Mutations in an antibody Fv modelled against a Brevibacterium protein

The surface covered by the antibody consists of a helix, the loop that follows it and parts of neighbouring helices and strands, with charged side chains set among nonpolar ones. It belongs to an alcohol dehydrogenase-like C-terminal domain-containing protein from Brevibacterium, of which the sequence below may be one domain. All structures and binding effects described here are computed, and none is an experimental measurement.

Target: MAGTASIGLVREAALRPGETIVVGSASGAVGTAIVRLAAVMGARVVAGASTGDEHWVSDCGADLVIDKHAPDYYMQVERAAPRGVDVWWDASGDDDFEKSVPLLAHGARVIVMAGMQSSPRVPINQLYTRDASVLGFAISNASAADLAEAAKVINQMLATGRLKGRVGATFHLAEAADAHRALEAGGVYGRLLIVP

Starting Fv, numbered sequentially along each chain: VH: QVQLQQPGAELVQPGTSVRLSCKASGYTDTSRFMHWVKQRPGQGLEWIGEISLVTDNTNYNEKFKTKATLTVDKSSSTAYMQLSSLTSEDSAVYYCTRGSPRELAFAYWGQGTLVTVSA VL: DIQMTQSPASLSASVGETVTITCRASGNIKGDFAWYQQKQGKSPQLLVYNVDDLEDGVPSRFSGSESGTQYSLKINSLQPEDFGSYYCQHSDFFTWTFGSGTKLELK

This is the structural model for those sequences.
Amino acid sequence: MAGTASIGLVREAALRPGETIVVGSASGAVGTAIVRLAAVMGARVVAGASTGDEHWVSDCGADLVIDKHAPDYYMQVERAAPRGVDVWWDASGDDDFEKSVPLLAHGARVIVMAGMQSSPRVPINQLYTRDASVLGFAISNASAADLAEAAKVINQMLATGRLKGRVGATFHLAEAADAHRALEAGGVYGRLLIVP
Amino acid sequence: QVQLQQPGAELVQPGTSVRLSCKASGYTDTSRFMHWVKQRPGQGLEWIGEISLVTDNTNYNEKFKTKATLTVDKSSSTAYMQLSSLTSEDSAVYYCTRGSPRELAFAYWGQGTLVTVSA
Amino acid sequence: DIQMTQSPASLSASVGETVTITCRASGNIKGDFAWYQQKQGKSPQLLVYNVDDLEDGVPSRFSGSESGTQYSLKINSLQPEDFGSYYCQHSDFFTWTFGSGTKLELK
């Protein structure tokens, strides 16, 4: 999961410190990895999560957690992102582009990686007038160079203690399961720190 | 720089409605939201609500939910607040205000419109 | 909702004195905490945001601080132009709440 988050945030989104990212479905394995990495990269993190997961996602580093099933979810996101959203990544593939695209900042990047049965309508006029991009990737297509760069980013963050400083209490049982699933996927993302 | 222009004064009769305007101009790297604040003579500041200049989404202080209606004309970059069923309690200065890109706090203020509800 | 109790309601001081205005929050603050100055007949002006960051152009004699749920604005070495009203504000992404204000009068 860490390699997926690194490639999506570094290669595709080119997330910068101070930008606002929306992480949809932040309770899942990919979502929590995105939240952690985005927070360490200095982004302002707005997370969409299932009811009951707010504390877990907040502990991962989200600045605000919004119930993704709230009927006014997208309105709450807009209020949480008063400058607009620079990076939008919903790993579930359930994003409603007619509602999310108007919330994008100029030059925003939307990351898509799921939704095998999804064919959402994209409001083209609102997309290009913001100079925004919709970018897809699959981790299985990542090159050895791409995976090495992701591992380098993670190792730099571990070496500076940034993940360790915030993460010492957040790598509990669920995080160990996430790290284990990443290893089972056959990707070697460098060293992952699992704390007891 | 952002400038927020408001008319100086409105004299209105009880029981009527008034529509206050706030025209935004200047550099627009600011919050997407326009906020409105009420101040009665000799009293403090009350937040009324906000409207997105991009989506028209609104959010109101519950106290003002039936008193104020916020709208925006995107083509002229003008926000409006309509106050309904006016009483003497509505006599006040009304400010429009916006945050800067970095903070929630209100960095940019209009000069305010004095609404006087005549007896 | 977070309630803000601002004190004192009024304060008289001489030029050169140091004064402190406080706001107490009813609970833990999420989001931004700010201070505004309002001179007679003028719009409010932002002084301090994020508890202790000075807005551009605000003199360094102003400073903000926090201790638990108490927030303070300190004005060192008062100048004649510092008289007026001061308001604290808590803000989050959904609500903005002002304190009741402090009128600072110069002797």
């Amino acid at each position: 999961m860490a390699g997926t988050a690194s490639i999506g945030l570094v290669r595709e989104a080119a997330l910068r410190p101070g930008e606002t990212i929306v992480v949809g479905s932040a309770s899942g394995a990919v979502g929590t990895a995105i939240v952690r990495l985005a927070a360490v990269m200095g982004a302002r993190v707005v997370a969409g999560a299932s009811t009951g997961d707010e504390h877990w996602v907040s502990d991962c580093g989200a600045d605000l957690v919004i119930d993704k099933h709230a009927p006014d979810y997208y309105m709450q996101v807009e209020r949480a992102a008063p400058r607009g959203v620079d990076v939008w990544w919903d790993a579930s593939g359930d994003d409603d582009f007619e509602k999310s695209v108007p919330l994008l900042a100029h030059g925003a990047r939307v990351i898509v990686m799921a939704g095998m049965q999804s064919s959402p309508r994209v409001p083209i006029n609102q997309l290009y007038t913001r100079d925004a991009s919709v970018l897809g990737f699959a981790i299985s297509n990542a090159s050895a160079a791409d995976l090495a760069e992701a591992a380098k980013v993670i190792n730099q963050m571990l070496a500076t203690g940034r993940l360790k400083g915030r993460v010492g209490a957040t790598f509990h049982l669920a995080e160990a399961a996430d790290a284990h699933r990443a290893l089972e996927a056959g990707g070697v993302y460098g060293r992952l720190l699992i704390v007891p | 720089q952002v400038q927020l222009q408001q008319p100086g004064a409105e004299l209105v009769q009880p029981g009527t409605s008034v529509r206050l305007s706030c025209k935004a101009s200047g550099y627009t790297d600011t919050s997407r939201f326009m906020h409105w604040v009420k101040q009665r003579p000799g009293q403090g500041l009350e937040w009324i609500g906000e409207i997105s200049l991009v989506t028209d989404n609104t959010n109101y202080n519950e106290k003002f939910k039936t008193k104020a209606t916020l709208t925006v004309d995107k083509s002229s970059s003008t926000a409006y607040m309509q106050l309904s069923s006016l009483t003497s309690e509505d006599s006040a200065v009304y400010y429009c205000t916006r945050g800067s890109p970095r903070e929630l706090a209100f960095a940019y203020w209009g000069q305010g419109t004095l609404v006087t509800v005549s007896a | 909702d977070i309630q803000m109790t601002q004190s004192p309601a009024s304060l008289s001081a001489s030029v050169g004195e140091t004064v402190t205005i406080t706001c107490r929050a009813s609970g833990n603050i999420k989001g931004d905490f700010a201070w505004y100055q309002q001179k007679q007949g003028k719009s409010p002006q932002l002084l301090v945001y994020n508890v202790d960051d000075l807005e551009d152009g605000v003199p360094s004699r102003f400073s903000g601080s926090e201790s638990g749920t108490q927030y303070s604005l300190k004005i060192n070495s008062l100048q004649p132009e510092d008289f007026g009203s001061y308001y604290c504000q808590h803000s989050d992404f959904f609500t903005w709440t002002f304190g009741s204000g402090t009128k600072l009068e110069l002797k």

Initially, heavy-chain CDR-H1 and CDR-H2 surround target Glu78 and reach Met75, Arg79 and Pro82. Light-chain Phe93 and Phe94, in CDR-L3, cover an adjoining patch around target Leu64. Each variant is built on the running best and compared with it, beginning with this design.

Heavy-chain G99I, in CDR-H3, is predicted to bind better and becomes the running best. Glycine makes no lasting target contact, whereas isoleucine rests against target Pro82, probably burying nonpolar surface on the proline ring. Heavy-chain Asn57 also gains a hydrogen bond to the backbone of target Met75.

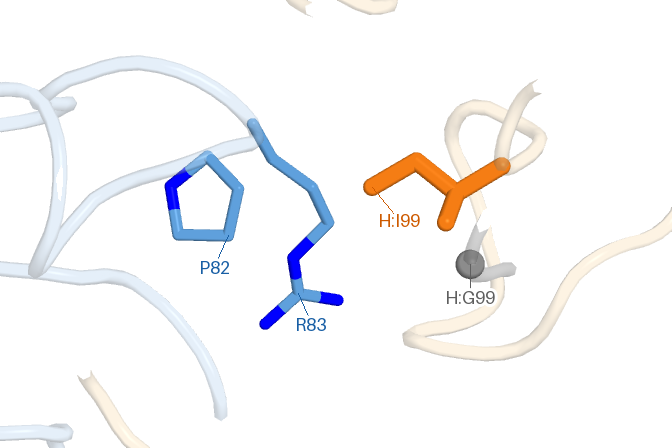
Heavy-chain G99I near target Pro82 and Arg83, with the old side chain gray, the new one orange and target residues blue. The close-ups each come from a single predicted structure, whose polar contacts are dashed; the text follows the consensus of the predictions, so the two can differ.

Heavy-chain F33N, in CDR-H1, is expected to reduce affinity greatly and is discarded. The phenylalanine ring lies against target Glu78, Arg79 and Pro82, and with asparagine the complex cannot be modelled reliably. A small amide presumably cannot replace so broad a nonpolar surface.

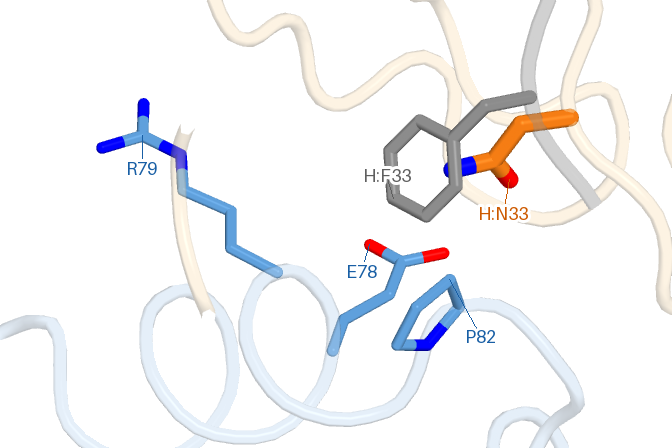
Heavy-chain F33N with target Glu78, Arg79 and Pro82.

With heavy-chain F33V and T55H, predicted affinity decreases sharply, and neither is kept. The pair removes both the ring at position 33 and a CDR-H2 threonine that hydrogen-bonds to target Glu78. No dependable binding geometry emerges, and either change could be responsible.

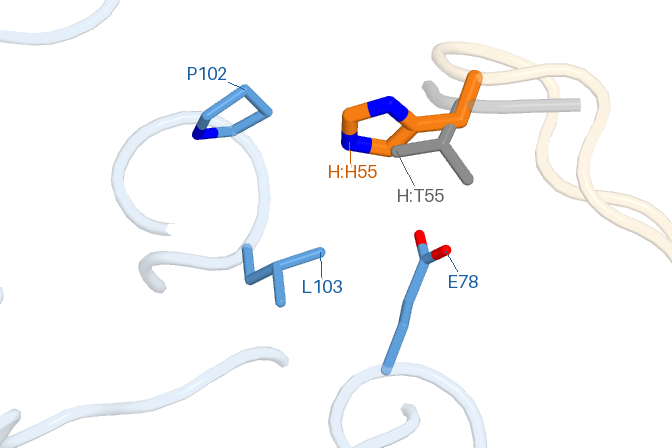
Heavy-chain T55H, laid onto the earlier design's pose, with target Glu78, Pro102 and Leu103.

Heavy-chain V54I with R102Y leaves predicted affinity about the same, so the running best stands. Like valine, isoleucine at this CDR-H2 position only grazes target Glu78, Pro102 and Arg130. In CDR-H3, Tyr102 forms a hydrogen bond from its backbone to target Arg83, which the arginine merely brushes, without net benefit.

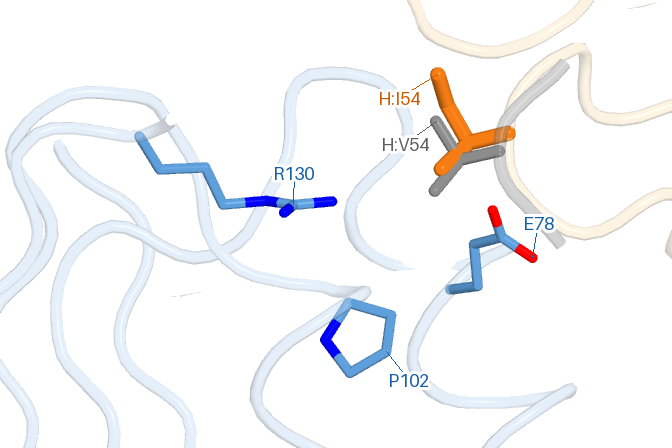
Heavy-chain V54I with target Glu78, Pro102 and Arg130.

The variant carrying heavy-chain R32Y and S52N is far inferior by the score and is dropped. In CDR-H1, Arg32 forms a salt bridge with target Glu78, hydrogen-bonds to the backbone of target Pro102 and lies along target Pro82, Arg83 and Leu103. Heavy-chain Ser52 also hydrogen-bonds to that glutamate. Disturbing two of its partners at once may explain why the variant's placement is uncertain.

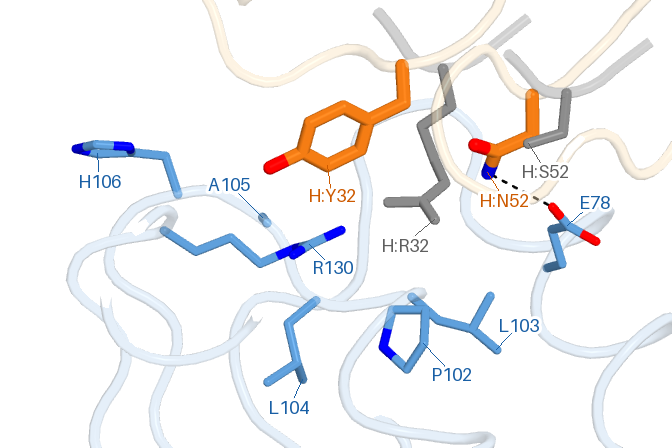
Heavy-chain R32Y and S52N with target residues including Glu78, Pro102, Leu103 and Arg130.

Heavy-chain N57R, in CDR-H2, is predicted to bind much worse and is rejected. Asparagine sits against target Met75 and hydrogen-bonds to both its backbone and target Glu78, while the arginine variant has no trustworthy model. Although a positive charge might seem to suit the glutamate, arginine is probably too long for this arrangement and may be repelled by target Arg79.

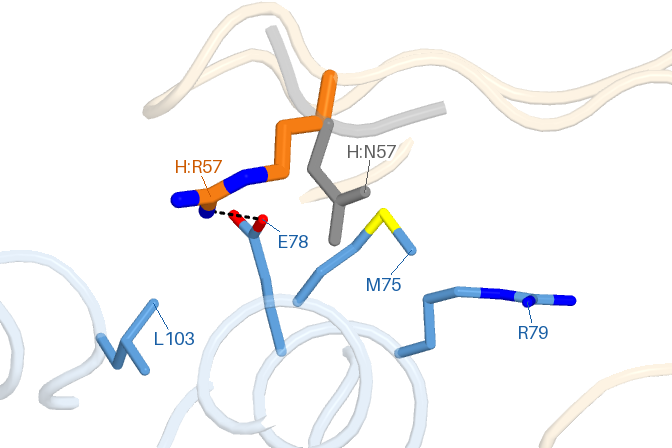
Heavy-chain N57R with target Met75, Glu78, Arg79 and Leu103.

Predicted affinity decreases with heavy-chain I99V, so isoleucine stays. Valine, one carbon smaller, loses steady contact with target Pro82, and a new contact between heavy-chain Pro101 and target Arg83 does not compensate. Together with the glycine result, this suggests that the side chain must be long enough to reach the proline.

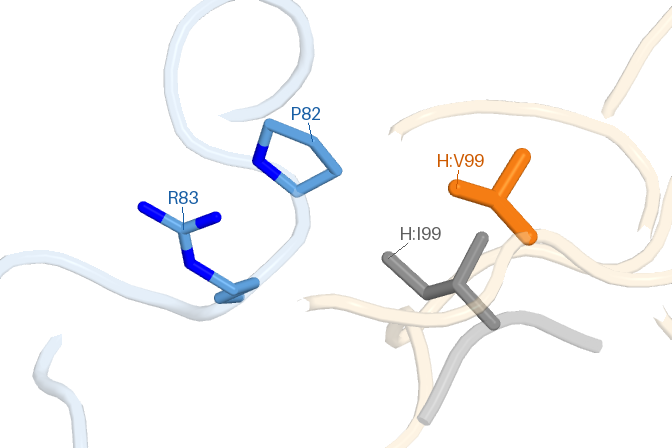
Heavy-chain I99V with target Pro82 and Arg83.

Heavy-chain V54N is expected to reduce affinity markedly and is set aside. The model no longer places the antibody with confidence, a result that valine's faint contacts with target Glu78, Pro102 and Arg130 do not explain. Since isoleucine appears tolerated, a branched nonpolar residue may help shape CDR-H2.

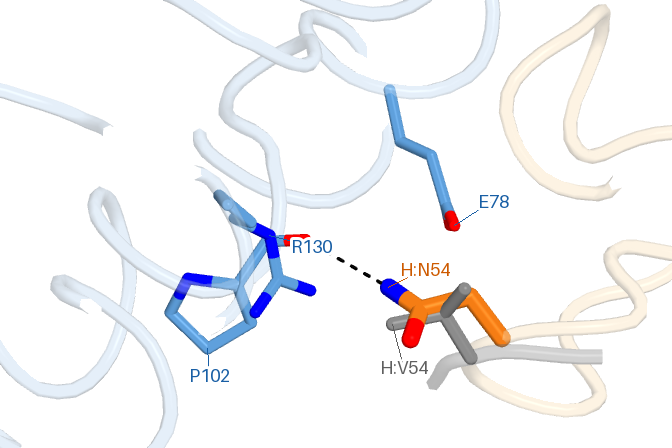
Heavy-chain V54N with target Glu78, Pro102 and Arg130.

Combining heavy-chain R32I with light-chain F94Y gives a variant that is inferior by the score and is not retained. Ile32 still touches target Glu78 and Pro82 and makes a backbone hydrogen bond with the latter, but the salt bridge and the links to target Pro102 and Leu103 disappear. Heavy-chain Asn57 also loses its bond to target Met75. Light-chain Tyr94 meets target Leu64 and Arg79 as phenylalanine does, making the heavy-chain change the likelier, though unproven, cause.

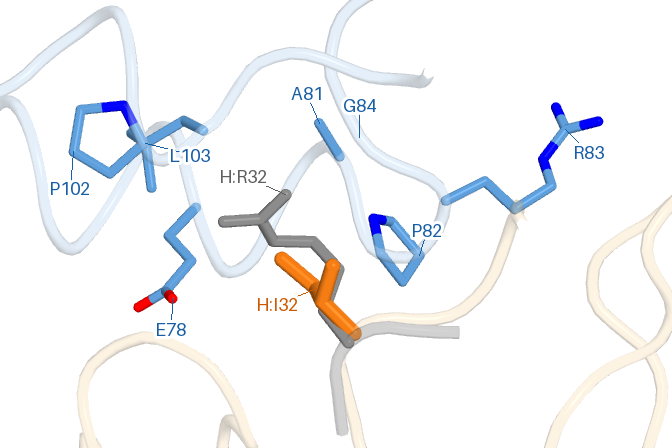
Heavy-chain R32I with target residues including Glu78, Pro82, Pro102 and Leu103.

Predicted affinity increases with heavy-chain T30K and E103G, and both enter the running best. In CDR-H1, lysine is as marginal to the interface as threonine. In CDR-H3, Glu103 has no stable target contact, but Gly103 hydrogen-bonds through its backbone to target Arg83, as Ser100 now does too. Glycine may let the loop settle around the arginine, although the two mutations are not tested separately. Light-chain Phe93 meanwhile loses contact with target Leu64.

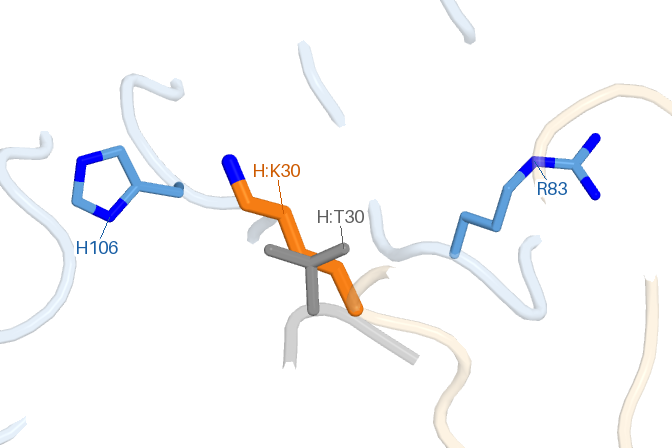
Heavy-chain T30K with target Arg83 and His106.

Heavy-chain N59Y with P101Y is about level by the score and is not adopted. In CDR-H2, Tyr59 trades the asparagine's hydrogen bond to target Arg79 for bonds to target Glu78 and the Met75 backbone. The backbone of heavy-chain Tyr101 bonds to target Arg83, and heavy-chain Glu50 gains a salt bridge to target Arg79. These added contacts bring no predicted gain, perhaps because burying polar groups also has a cost.

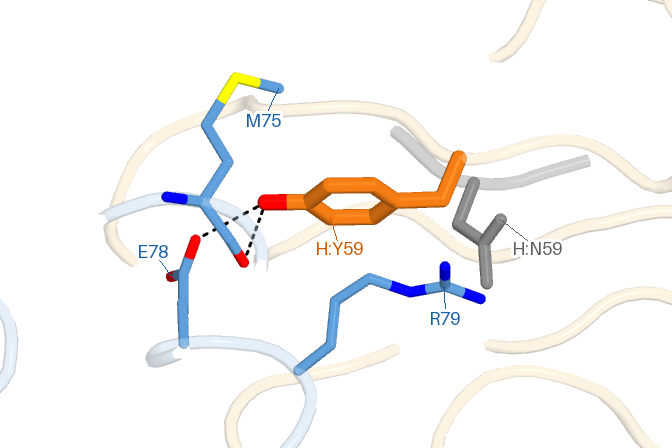
Heavy-chain N59Y with target Met75, Glu78 and Arg79.

Heavy-chain R32I together with V54G is predicted to bind far worse, and both are discarded. The arginine's salt bridge to target Glu78 is removed along with the branched side chain at position 54, and no reliable complex results. The drop exceeds that of the earlier R32I variant, consistent with a role for heavy-chain Val54, though the backgrounds differ.

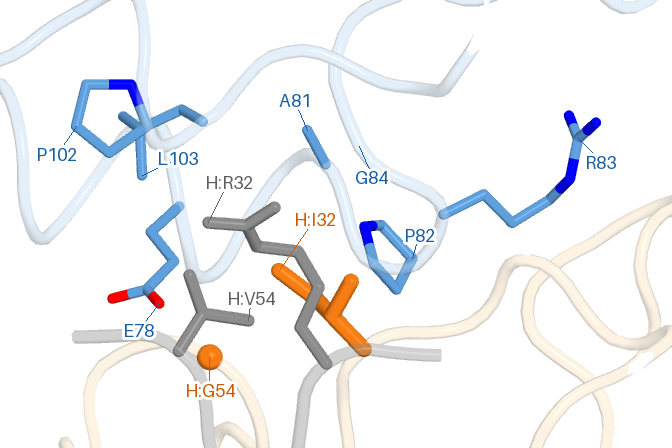
Heavy-chain R32I and V54G with target residues including Glu78, Pro82, Pro102 and Leu103.

Heavy-chain G103S and L104D, both in CDR-H3, are together expected to enhance affinity and are carried forward. Serine preserves the backbone hydrogen bond to target Arg83. Leucine only skims target Pro82, whereas aspartate forms salt bridges with target Arg44 and Arg83. Heavy-chain Ile99 now also reaches target Arg83, and light-chain Phe93 gains target Asp63 and Leu64. A negative charge between two arginines is a plausible source of the gain, but its effect is not isolated.

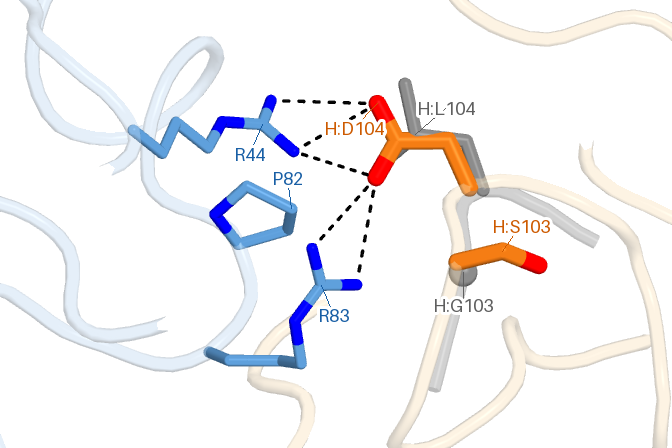
Heavy-chain L104D and G103S with target Arg44, Pro82 and Arg83.

Predicted affinity decreases steeply with heavy-chain R32Y and S103Y, which are rejected. Tyr32 leans on target Arg83 but retains none of the arginine's interactions with target Glu78, Pro82, Pro102 or Leu103. Heavy-chain Tyr103 loses the backbone bond to target Arg83, so the damage may come from either loop.

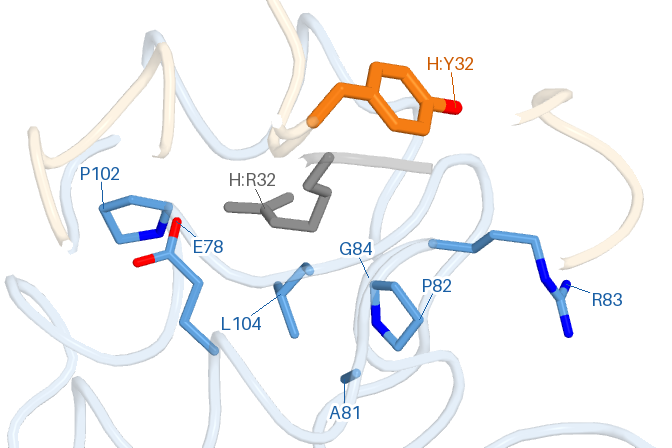
Heavy-chain R32Y with target residues including Glu78, Pro82, Arg83 and Pro102.

Light-chain D52L with F94P is predicted to bind worse and is not kept. Position 52, in CDR-L2, has no persistent target contact with either residue. Phe94 covers target Leu64, Gln76 and Arg79, while proline makes only glancing contact with the last, so the loss of the aromatic ring is the more likely explanation.

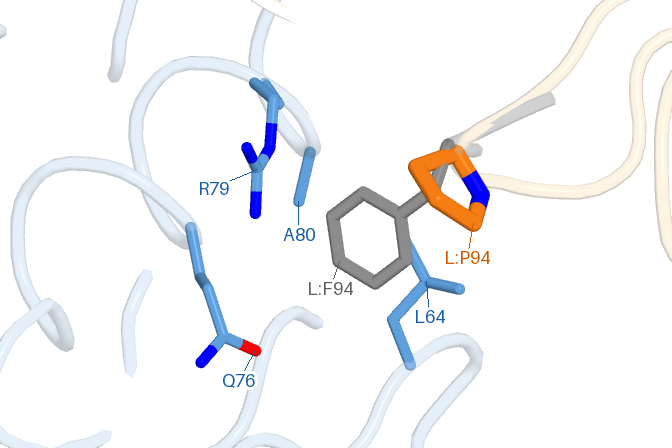
Light-chain F94P with target Leu64, Gln76, Arg79 and Ala80.

Light-chain V51Q and F93Y leave predicted affinity essentially unchanged, and the running best remains. In CDR-L2, glutamine gives up the valine's contact with target Arg166, while in CDR-L3 tyrosine meets target Arg44, Asp63 and Leu64 just as phenylalanine does. Unless the effects cancel, that valine contact matters little and the added hydroxyl is tolerated.

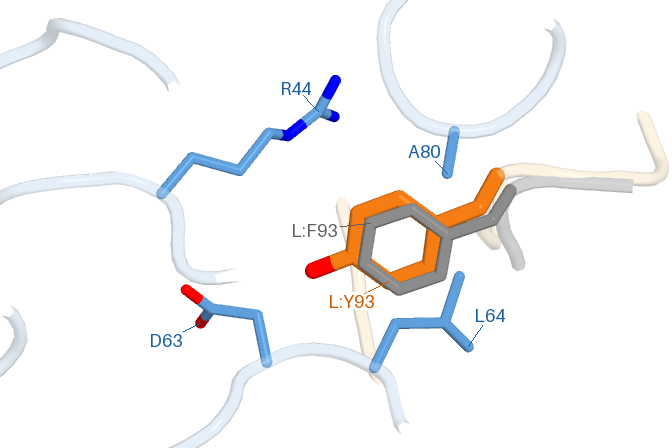
Light-chain F93Y with target Arg44, Asp63, Leu64 and Ala80.

Heavy-chain R32S with light-chain V51F is greatly inferior by the score and is dropped. Of the arginine's interactions, serine keeps only the backbone hydrogen bond to target Pro82. Light-chain Phe51 loses contact with target Arg166, and a new salt bridge from light-chain Asp53 to target Lys164 does not rescue the variant. As the preceding variant loses the same Arg166 contact without penalty, suspicion falls mainly on position 32.

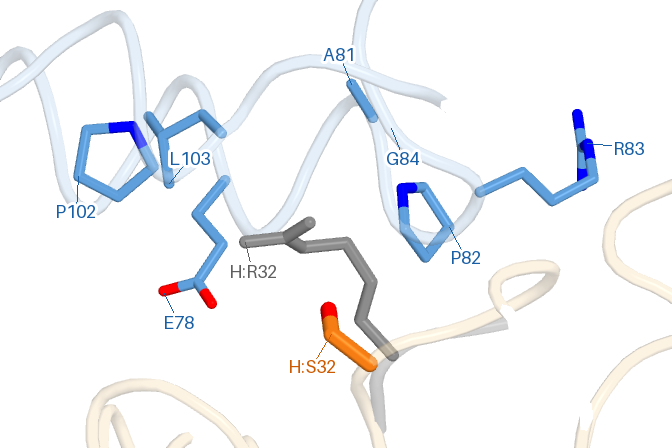
Heavy-chain R32S with target residues including Glu78, Pro82, Pro102 and Leu103.

The best design overall carries heavy-chain T30K, G99I, E103S and L104D, with the light chain unchanged. It is predicted to bind far better than the starting design, and its interface is modelled with confidence.

Final Fv: VH: QVQLQQPGAELVQPGTSVRLSCKASGYTDKSRFMHWVKQRPGQGLEWIGEISLVTDNTNYNEKFKTKATLTVDKSSSTAYMQLSSLTSEDSAVYYCTRISPRSDAFAYWGQGTLVTVSA VL: DIQMTQSPASLSASVGETVTITCRASGNIKGDFAWYQQKQGKSPQLLVYNVDDLEDGVPSRFSGSESGTQYSLKINSLQPEDFGSYYCQHSDFFTWTFGSGTKLELK

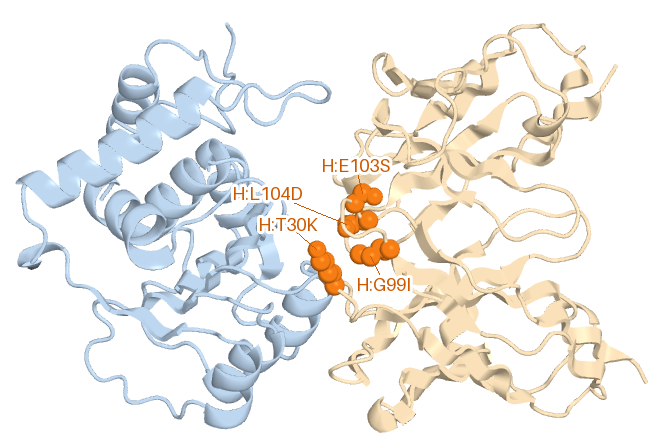
The whole final complex, with the target pale blue, the binder pale orange and side chains that differ from the start as orange spheres.

For this target, the predictions favor surrounding Glu78 with heavy-chain Arg32 and the compact hydrogen-bonding side chains of heavy-chain Ser52, Thr55 and Asn57. Arg32 lies near the like charge of target Arg130, yet every variant replacing it is predicted to bind worse, always with a second mutation present. Target Pro82 is best served by nonpolar bulk from heavy-chain Phe33 and Ile99. Target Arg83 accepts backbone hydrogen bonds from CDR-H3, with a small residue at position 103, and shares heavy-chain Asp104 with target Arg44. Aromatic rings at light-chain positions 93 and 94 suit the patch around target Leu64. The models argue against shrinking heavy-chain residues 33 or 99, placing arginine at heavy-chain 57, or replacing the branched nonpolar residue at heavy-chain 54 with asparagine, despite its slight contact with the target.